The target is the STAS domain of glutaminase from Corynebacterium efficiens.

Target sequence: AVRAIEERGDTTVIQLQGAMNFSAAENFLFTVTDHDFTGEKVVLDISRVPMFRPMGRRLVKEGLRRIRDNGFKVAIYDPEDILPDFDFSDGTKSPQVDDPEEL

Starting antibody Fv, with VH and VL each numbered sequentially: VH: QVQLVQSGAEVKKPGSSVKVSCKASGGIFELDIISWVRQAPGQGLEYLGEVFLPIDKTNYNKKFKGRVTITADKSTSTAYMELSSLRSEDTAVYYCARQLFPTREPGKLQEYWGQGTMVTVSS VL: DVVMTQSPLSLPVTLGQPASISCRSSQSLLDNLGYNRLNWFQQRPGQSPRRLIYKASKRASGVPDRFSGSGSGTDFTLKISRVEAEDVGVYYCMQNFERPYTFGQGTKLEIK

Modelled complex:
């Protein structure tokens, strides 16, 4: 589920926590739909996510794709490499960052 | 332009059902939240429920005990609200509302409402 | 269900003067992300409702600056800094903290 959302200048950092099952991904999508983004950049921080279940992964990809398509630059912070080669739901590759502020 | 156009007024007998449509234009319908609210004549607002379209998840106000069904047809960008086992106290204007997925501009909540559909339940 | 209580229920105001409407909830509306899940709606005569304020203090798109919201927990206020003729109507608070979402009974704003 969404643990925190932090505005860092031009970047919104969305921190997920826990296993990303269907319920957790619903929480992510609702939270994003209800969030006021104040900058141009969004980083999804999955450093506290031990794993994605298939539907959870699909829903998170859809949310990220929607954010990108609505004018934001999107990247993923995945220091534990739990989602190597992460793609958006349309198959386009997403950038990865070593630090949420590097986007 | 985002618009919501609802179906026309209905007069119904007690015990029957009504299905109100809400046709959306503009934006990307399948990624939004569609909510339903009613207002009895001279009264305040009452929340019926919503559908979160990305996953087709519905939530209903339990006051209605399963009499409300909210559906959507993504191919026609149309949401529906059906109220069954109608009673005289269900006489009200029924509104749909659409909350858009966030965009970088304007960076604030965007929400649009249908014009309302009067449903009159009389014997 | 969360009970939302508005006061006053009727608010006559002179054009150009400020207006203030109170809303209290039967439980805290503060969520785990630090947002107060409180909304204000306006319904002009003969029109559909319109959301003015969300998360207690944020203006929805297109809402004029003269509308502001404040409060936290259980006690919330909508203010109109200078009432204009177009502000006539009924104002509702609504919580979206816990389902079912519930509205206050409304405050009818009228020009004296």
């Amino acid at each position: 589920a969404v643990r925190a959302i932090e505005e860092r200048g031009d970047t919104t950092v969305i921190q997920l926590q826990g296993a990303m099952n269907f319920s957790a991904a619903e929480n992510f999508l609702f939270t994003v739909t209800d969030h006021d983004f104040t900058g141009e950049k969004v980083v999804l921080d999955i450093s506290r996510v031990p794993m994605f279940r298939p539907m959870g992964r699909r829903l998170v990809k859809e949310g990220l794709r929607r954010i990108r398509d609505n004018g934001f630059k999107v990247a993923i912070y995945d220091p534990e490499d739990i989602l190597p080669d992460f793609d958006f739901s349309d198959g386009t590759k997403s950038p990865q960052v070593d630090d949420p502020e590097e986007l | 332009q985002v618009q919501l156009v609802q179906s026309g007024a209905e007069v119904k007998k007690p015990g029957s059902s009504v299905k109100v449509s809400c046709k959306a234009s503009g934006g990307i319908f399948e990624l939004d939240i569609i909510s339903w609210v009613r207002q009895a004549p001279g009264q305040g607002l009452e929340y019926l429920g919503e559908v979160f379209l990305p996953i087709d998840k519905t939530n209903y106000n339990k006051k209605f005990k399963g009499r409300v069904t909210i559906t959507a047809d993504k191919s026609t960008s149309t949401a529906y609200m059906e109220l069954s086992s109608l009673r005289s106290e269900d006489t009200a204007v029924y509104y749909c509302a659409r909350q858009l997925f966030p965009t970088r501009e304007p960076g604030k909540l965007q929400e649009y409402w249908g014009q309302g559909t009067m449903v009159t339940v009389s014997s | 269900d969360v009970v939302m209580t508005q006061s006053p229920l009727s608010l006559p105001v002179t054009l150009g003067q400020p207006a203030s409407i109170s809303c209290r909830s039967s439980q805290s509306l503060l969520d785990n992300l630090g947002y107060n899940r409180l909304n204000w709606f306006q319904q002009r005569p003969g029109q559909s409702p319109r959301r003015l304020i969300y998360k207690a203090s944020k203006r929805a798109s297109g809402v004029p600056d003269r509308f502001s919201g404040s409060g936290s927990g259980t006690d919330f206020t909508l203010k109109i800094s200078r009432v204009e003729a177009e502000d006539v109507g009924v104002y509702y608070c609504m919580q979206n903290f816990e389902r079912p979402y519930t509205f206050g009974q409304g405050t009818k704003l009228e020009i004296k």

All structures and binding effects here are computed predictions, not experimental measurements.

## Candidate 1

Problem: What do VH Ile33Met and VL Arg37Tyr do together?

Solution: The pair is predicted to be harmful, so the starting design remains the reference. VH Ile33 rests against target Phe30 and Thr33, and VL Arg37 forms a salt bridge with target Asp34. Tyrosine cannot supply that charge, but neither new side chain is reliably placed, and either could be responsible.

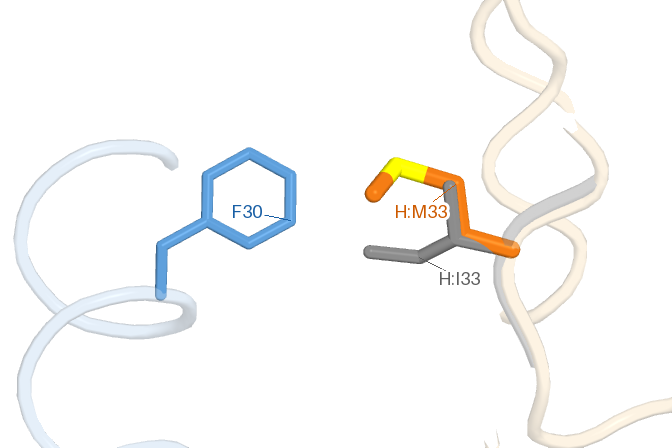
VH Ile33Met near Phe30, with the old binder overlaid on the new pose (old side chain gray, new orange, target blue). Here and below, any dashes link polar atoms that lie close in one sampled model; the text goes by what most predictions agree on, which may be fewer bonds.

## Candidate 2

Problem: How do VH Leu31Asp and Thr103Ser fare?

Solution: They rank lower and are dropped. In the reference, VH Leu31 touches target Arg66 and VH Thr103 touches target Asn70. Both changes remove nonpolar surface, but uncertain placement leaves the cause open.

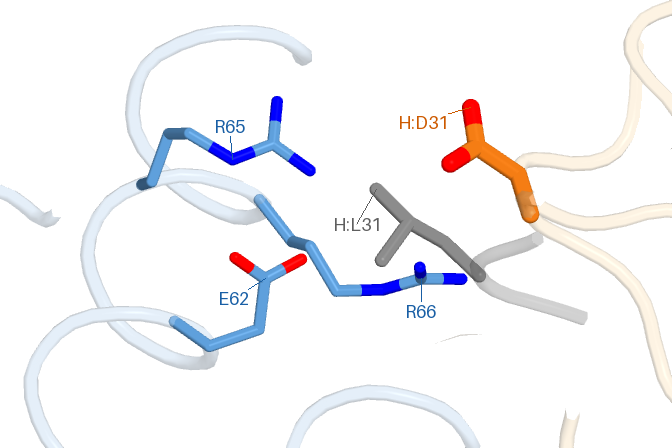
VH Leu31Asp near target Glu62, Arg65 and Arg66.

## Candidate 3

Problem: What about VH Thr103Ser alone?

Solution: It is computed to be probably unfavorable and is not kept. Serine retains the hydroxyl but lacks a methyl group, and whether it still meets target Asn70 is unclear.

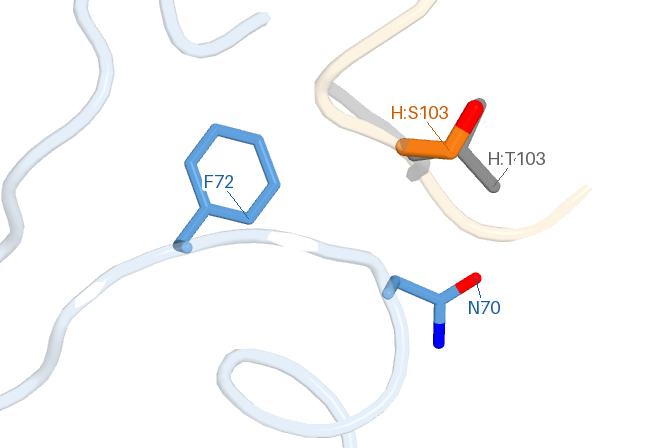
VH Thr103Ser near target Asn70 and Phe72.

## Candidate 4

Problem: What follows from VH Ile28Asn with Leu31Phe?

Solution: The calculation favors the pair, which becomes the reference. VH Asn28 reaches target Arg66, where isoleucine had no stable contact, and the larger VH Phe31 touches target Glu62 as well as Arg66. Together they may outweigh a lost hydrogen bond from VH Arg104 to the target Gly71 backbone.

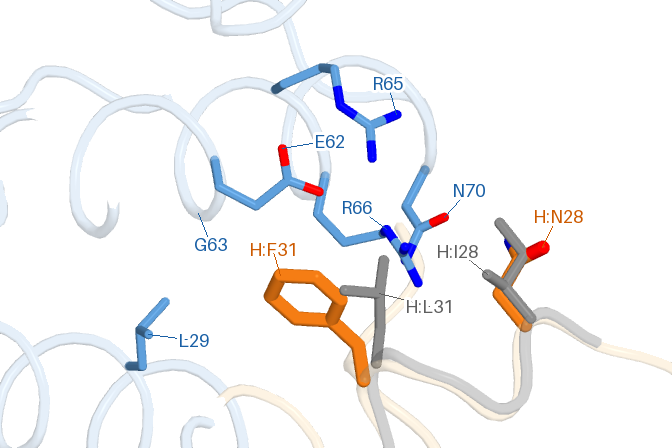
VH Ile28Asn and Leu31Phe near target Glu62 and Arg66.

## Candidate 5

Problem: What does adding a hydroxyl through VH Phe101Tyr do?

Solution: It is predicted to be very harmful and is discarded. VH Phe101 nestles among target Val32, Arg66 and Ile67. Tyrosine's position is uncertain, but this largely nonpolar site plausibly lacks room or a partner for its hydroxyl.

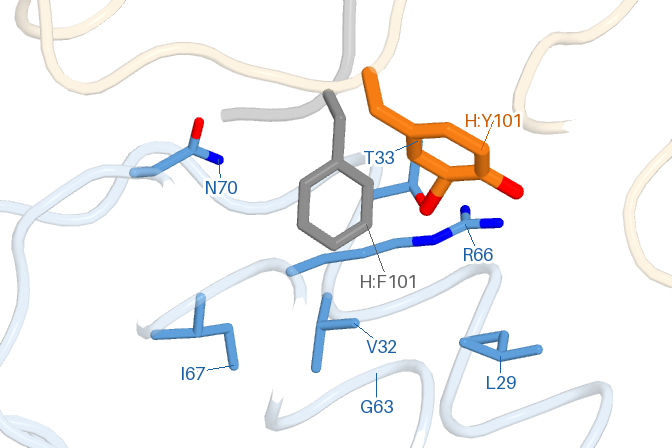
VH Phe101Tyr among target Val32, Arg66 and Ile67.

## Candidate 6

Problem: Does the charge reversal VH Glu30Lys matter?

Solution: It is predicted to be harmless, with no gain, so the reference stands. A salt bridge to target Arg66 gives way to one with target Glu62, near the like charge of target Arg65. The trade appears roughly even.

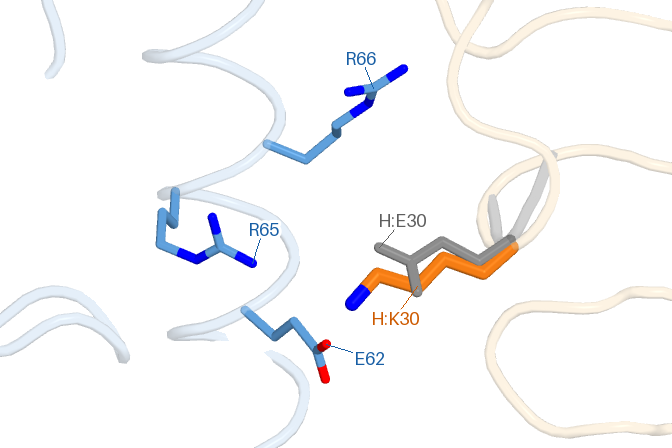
VH Glu30Lys near target Glu62, Arg65 and Arg66.

## Candidate 7

Problem: How does VH Glu111Leu, in CDR-H3, compare?

Solution: It ranks far higher and becomes the reference. Neither side chain holds a contact with the target, but nearby VH Leu109 now lies against target Asp34, His35 and Asp36. The benefit may be indirect, from settling the loop or removing negative charge near an acidic surface.

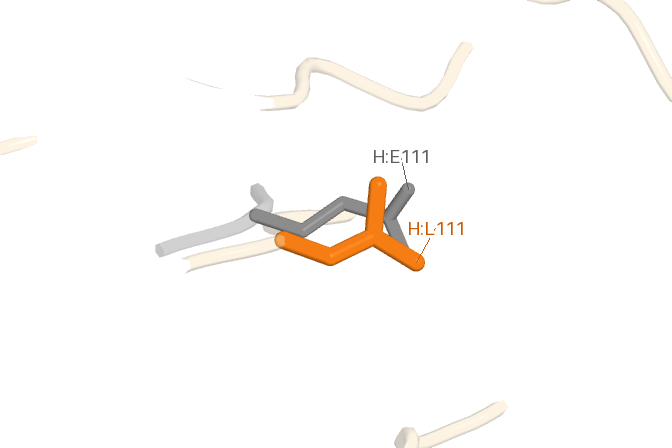
VH Glu111Leu, with no target residue close enough to draw.

## Candidate 8

Problem: What happens when VH Thr103Ser accompanies Pro106Gln?

Solution: The pair is predicted to be slightly helpful and is carried forward. VH Ser103 keeps the contact with target Asn70, VH Gln106 grazes target Phe37 where proline had no stable contact, and VH Arg104 regains its hydrogen bond to target Gly71. Neither change can be credited alone.

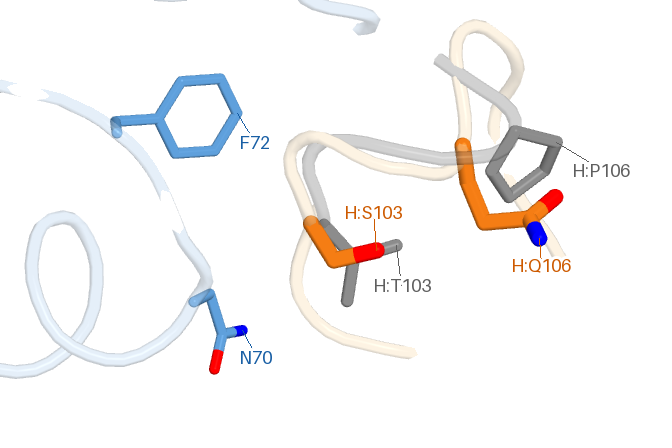
VH Thr103Ser and Pro106Gln with target Asn70 and Phe72.

## Candidate 9

Problem: What comes of trading a ring for an acid with VH Phe31Asp?

Solution: This is computed to be favorable and joins the reference. Aspartate gives up contact with target Glu62 but stays against target Arg66, adding a salt bridge. Charge pairing may outweigh the contacts lost between VH Asn28 and target Arg66, and from VH Pro102 and Ser103 to target Asn70. Candidate 2 also carried VH Asp31 and Ser103, so the surrounding sequence seems to matter.

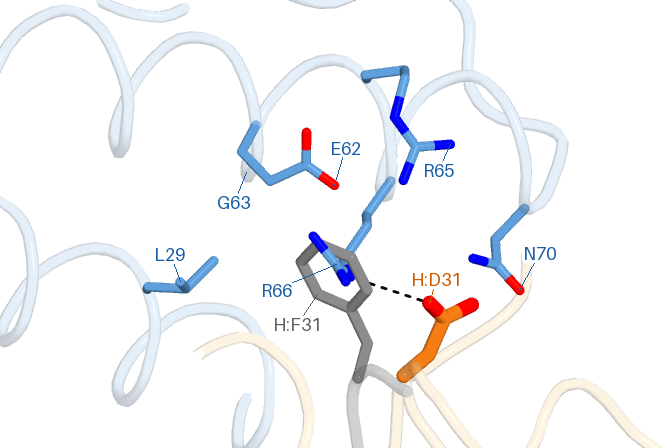
VH Phe31Asp near target Glu62, Arg65 and Arg66.

## Candidate 10

Problem: How does VH Lys57Tyr, in CDR-H2, fare?

Solution: The calculation strongly disfavors it, and lysine stays. Tyrosine leans on target Phe30 instead of forming a salt bridge with target Glu26, while VH Leu109 stops packing against target His35 and Asp36. New hydrogen bonds elsewhere apparently cannot compensate.

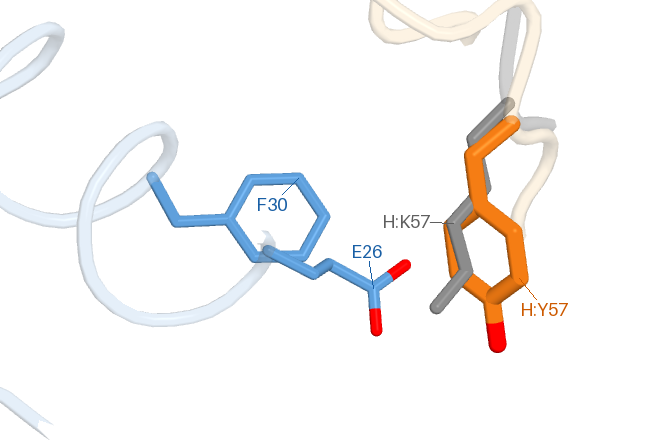
VH Lys57Tyr near target Glu26 and Phe30.

## Candidate 11

Problem: What is the effect of VH Ile55Val with VL Tyr54Asn?

Solution: They rank about level with the reference and are not adopted. VH Val55 still touches target Glu26 and adds target Leu59. VL Asn54 loses the ring's packing but keeps a hydrogen bond to target Asp36, which may suffice even as VL Lys58 loses its salt bridge there.

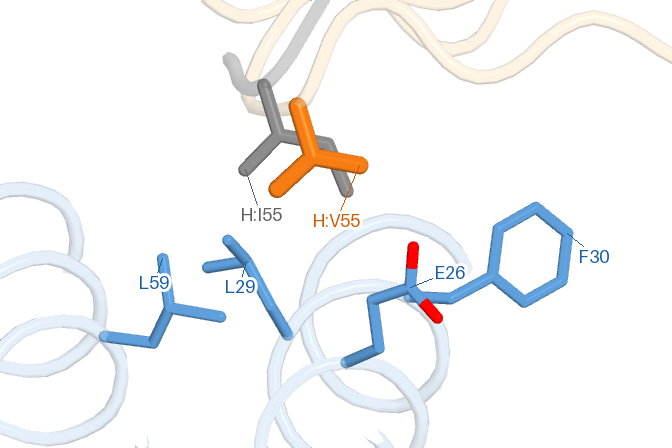
VH Ile55Val near target Glu26 and Leu59.

## Candidate 12

Problem: What does VH Pro102Ser do in CDR-H3?

Solution: It ranks far lower, so proline stays. Packing against target Thr33 and Phe37 is exchanged for a hydrogen bond to the latter's backbone, and VL Lys55 loses its bond to target Asp34. Proline's rigid, nonpolar ring probably both fits the surface and shapes the loop.

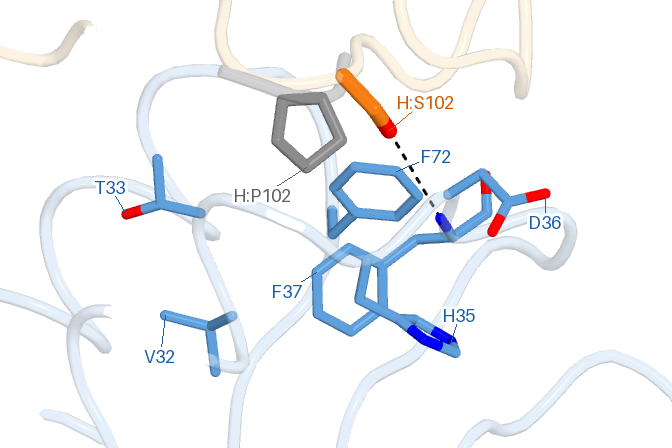
VH Pro102Ser near target Thr33 and Phe37.

## Candidate 13

Problem: How do VH Leu109Arg and VL Lys55Asn compare with the reference?

Solution: They are computed to be unfavorable and are dropped. Where leucine lay along target Asp34 to Asp36, arginine adds hydrogen bonds to the target backbone and a salt bridge to target Asp34. VL Asn55, however, loses lysine's hydrogen bond to target Asp34 and salt bridge to target Asp36. The new polar contacts may not repay the cost of shedding water.

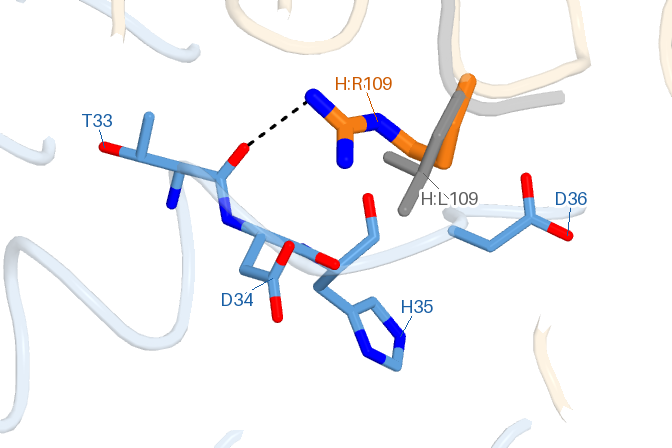
VH Leu109Arg along target Thr33 to Asp36.

## Candidate 14

Problem: Does the framework change VL Tyr54His make a difference?

Solution: It is computed to be neutral, leaving the reference in place. Histidine, like tyrosine, lies against target Asp36 and hydrogen-bonds to it. Another polar ring seems adequate, although VL Lys58 loses its salt bridge there.

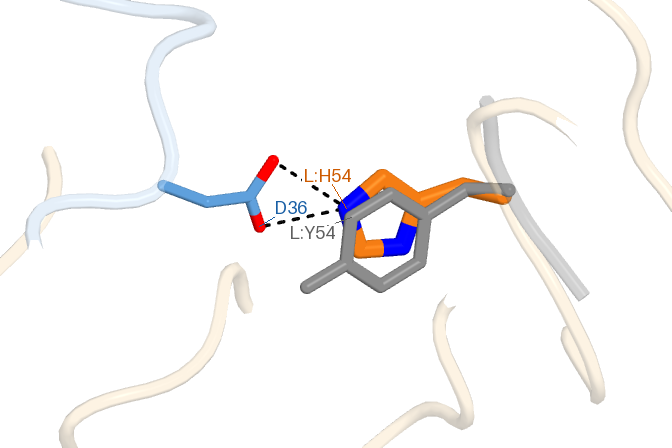
VL Tyr54His beside target Asp36.

## Candidate 15

Problem: What results from VH Pro102His with Arg104Lys?

Solution: The pair is predicted to be very harmful and is discarded. Histidine leaves target Thr33 and spreads over target His35, Asp36, Phe37 and Phe72. Lysine gains a salt bridge to target Glu40 but loses arginine's hydrogen bond to target Gly71. Candidate 12 makes proline's loss a likely cause, though lysine may contribute.

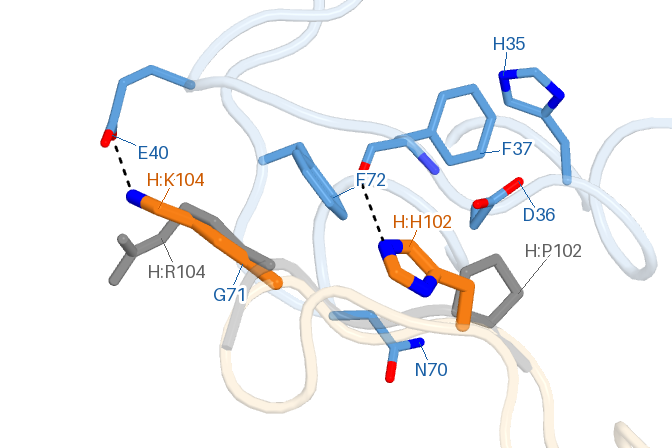
VH Pro102His and Arg104Lys near target Phe37, Glu40 and Phe72.

## Candidate 16

Problem: What about VH Glu30Tyr with VL Lys55Asn?

Solution: The ranking is about the same, and neither is kept. Either side chain at VH position 30 only brushes target Arg66. VL Asn55 again gives up lysine's bonds to target Asp34 and Asp36, which hints that VH Arg109 is the costlier change in candidate 13.

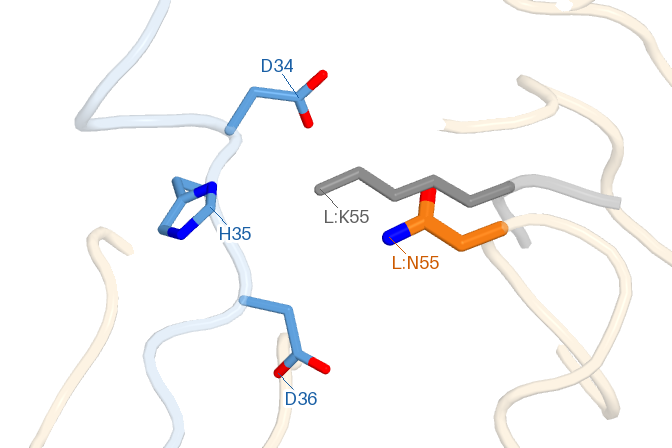
VL Lys55Asn near target Asp34, His35 and Asp36.

## Candidate 17

Problem: How do VH Glu30Arg and Phe52Met fare together?

Solution: They are disfavored by the calculation, so the reference holds. VH Arg30 gains a backbone hydrogen bond with target Arg66. VH Met52 keeps target Leu29 and Phe30 but loses target Thr33, suggesting that a flexible chain covers this helix less well than a ring.

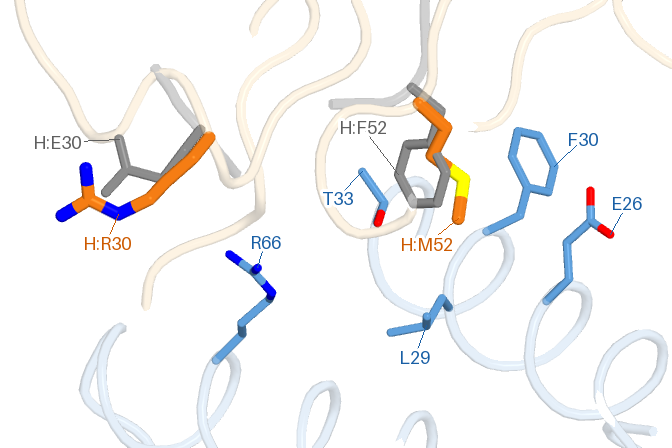
VH Phe52Met and Glu30Arg with target Leu29, Phe30, Thr33 and Arg66.

## Candidate 18

Problem: What does VH Glu30Arg do alone?

Solution: It is predicted to be harmless but no better, and is not adopted. Like glutamate, arginine only skims target Arg66. This points to VH Phe52Met as the liability in candidate 17.

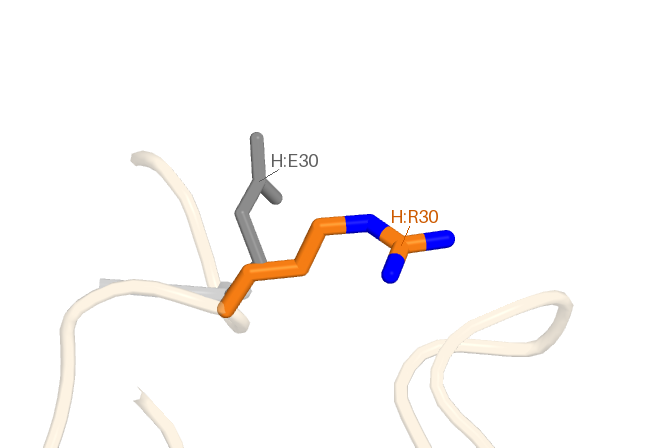
VH Glu30Arg, with no target residue close enough to draw.

## What the predictions favor

Candidate 9 is the best design overall and ranks far higher than the start. It carries VH Ile28Asn, Leu31Asp, Thr103Ser, Pro106Gln and Glu111Leu, with VL unchanged.

Final sequence: VH: QVQLVQSGAEVKKPGSSVKVSCKASGGNFEDDIISWVRQAPGQGLEYLGEVFLPIDKTNYNKKFKGRVTITADKSTSTAYMELSSLRSEDTAVYYCARQLFPSREQGKLQLYWGQGTMVTVSS VL: DVVMTQSPLSLPVTLGQPASISCRSSQSLLDNLGYNRLNWFQQRPGQSPRRLIYKASKRASGVPDRFSGSGSGTDFTLKISRVEAEDVGVYYCMQNFERPYTFGQGTKLEIK

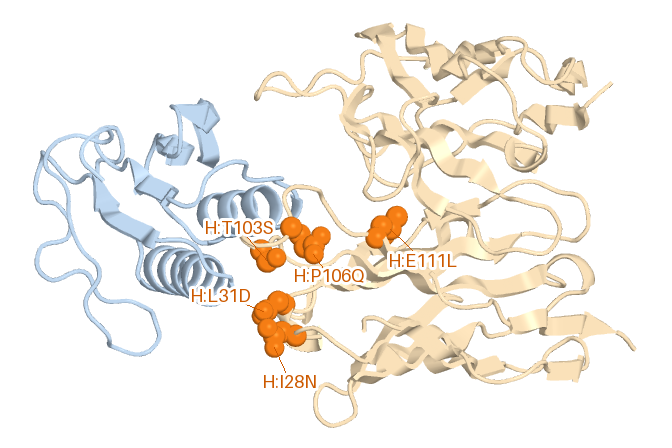
The final complex, with the target pale blue, the binder pale orange and side chains that differ from the start as orange spheres.

The predictions favor a nonpolar center: VH Phe52 on target Leu29, Phe30 and Thr33, VH Phe101 against target Val32 and Ile67, and VH Pro102 on target Thr33 and Phe37. Around it they favor complementary charges, with VH Asp31 facing target Arg66 and VH Lys57 facing target Glu26. In the modelled complex, VL Arg37, Lys55 and Lys58 also meet target Asp34 and Asp36, while VH Arg104 holds the backbone of target Asn70 and Gly71.

Leucine suits VH position 109, along the target's acidic loop, and is strongly favored over glutamate at VH position 111 despite making no steady contact. VH position 30 tolerates either charge, and VL position 54 accepts the tested side chains that keep a hydrogen bond to target Asp36.

The calculations argue against adding a hydroxyl to VH Phe101 or replacing VH Pro102 or Lys57, and probably against methionine at VH position 52 or arginine at VH position 109, even when a replacement brings extra hydrogen bonds.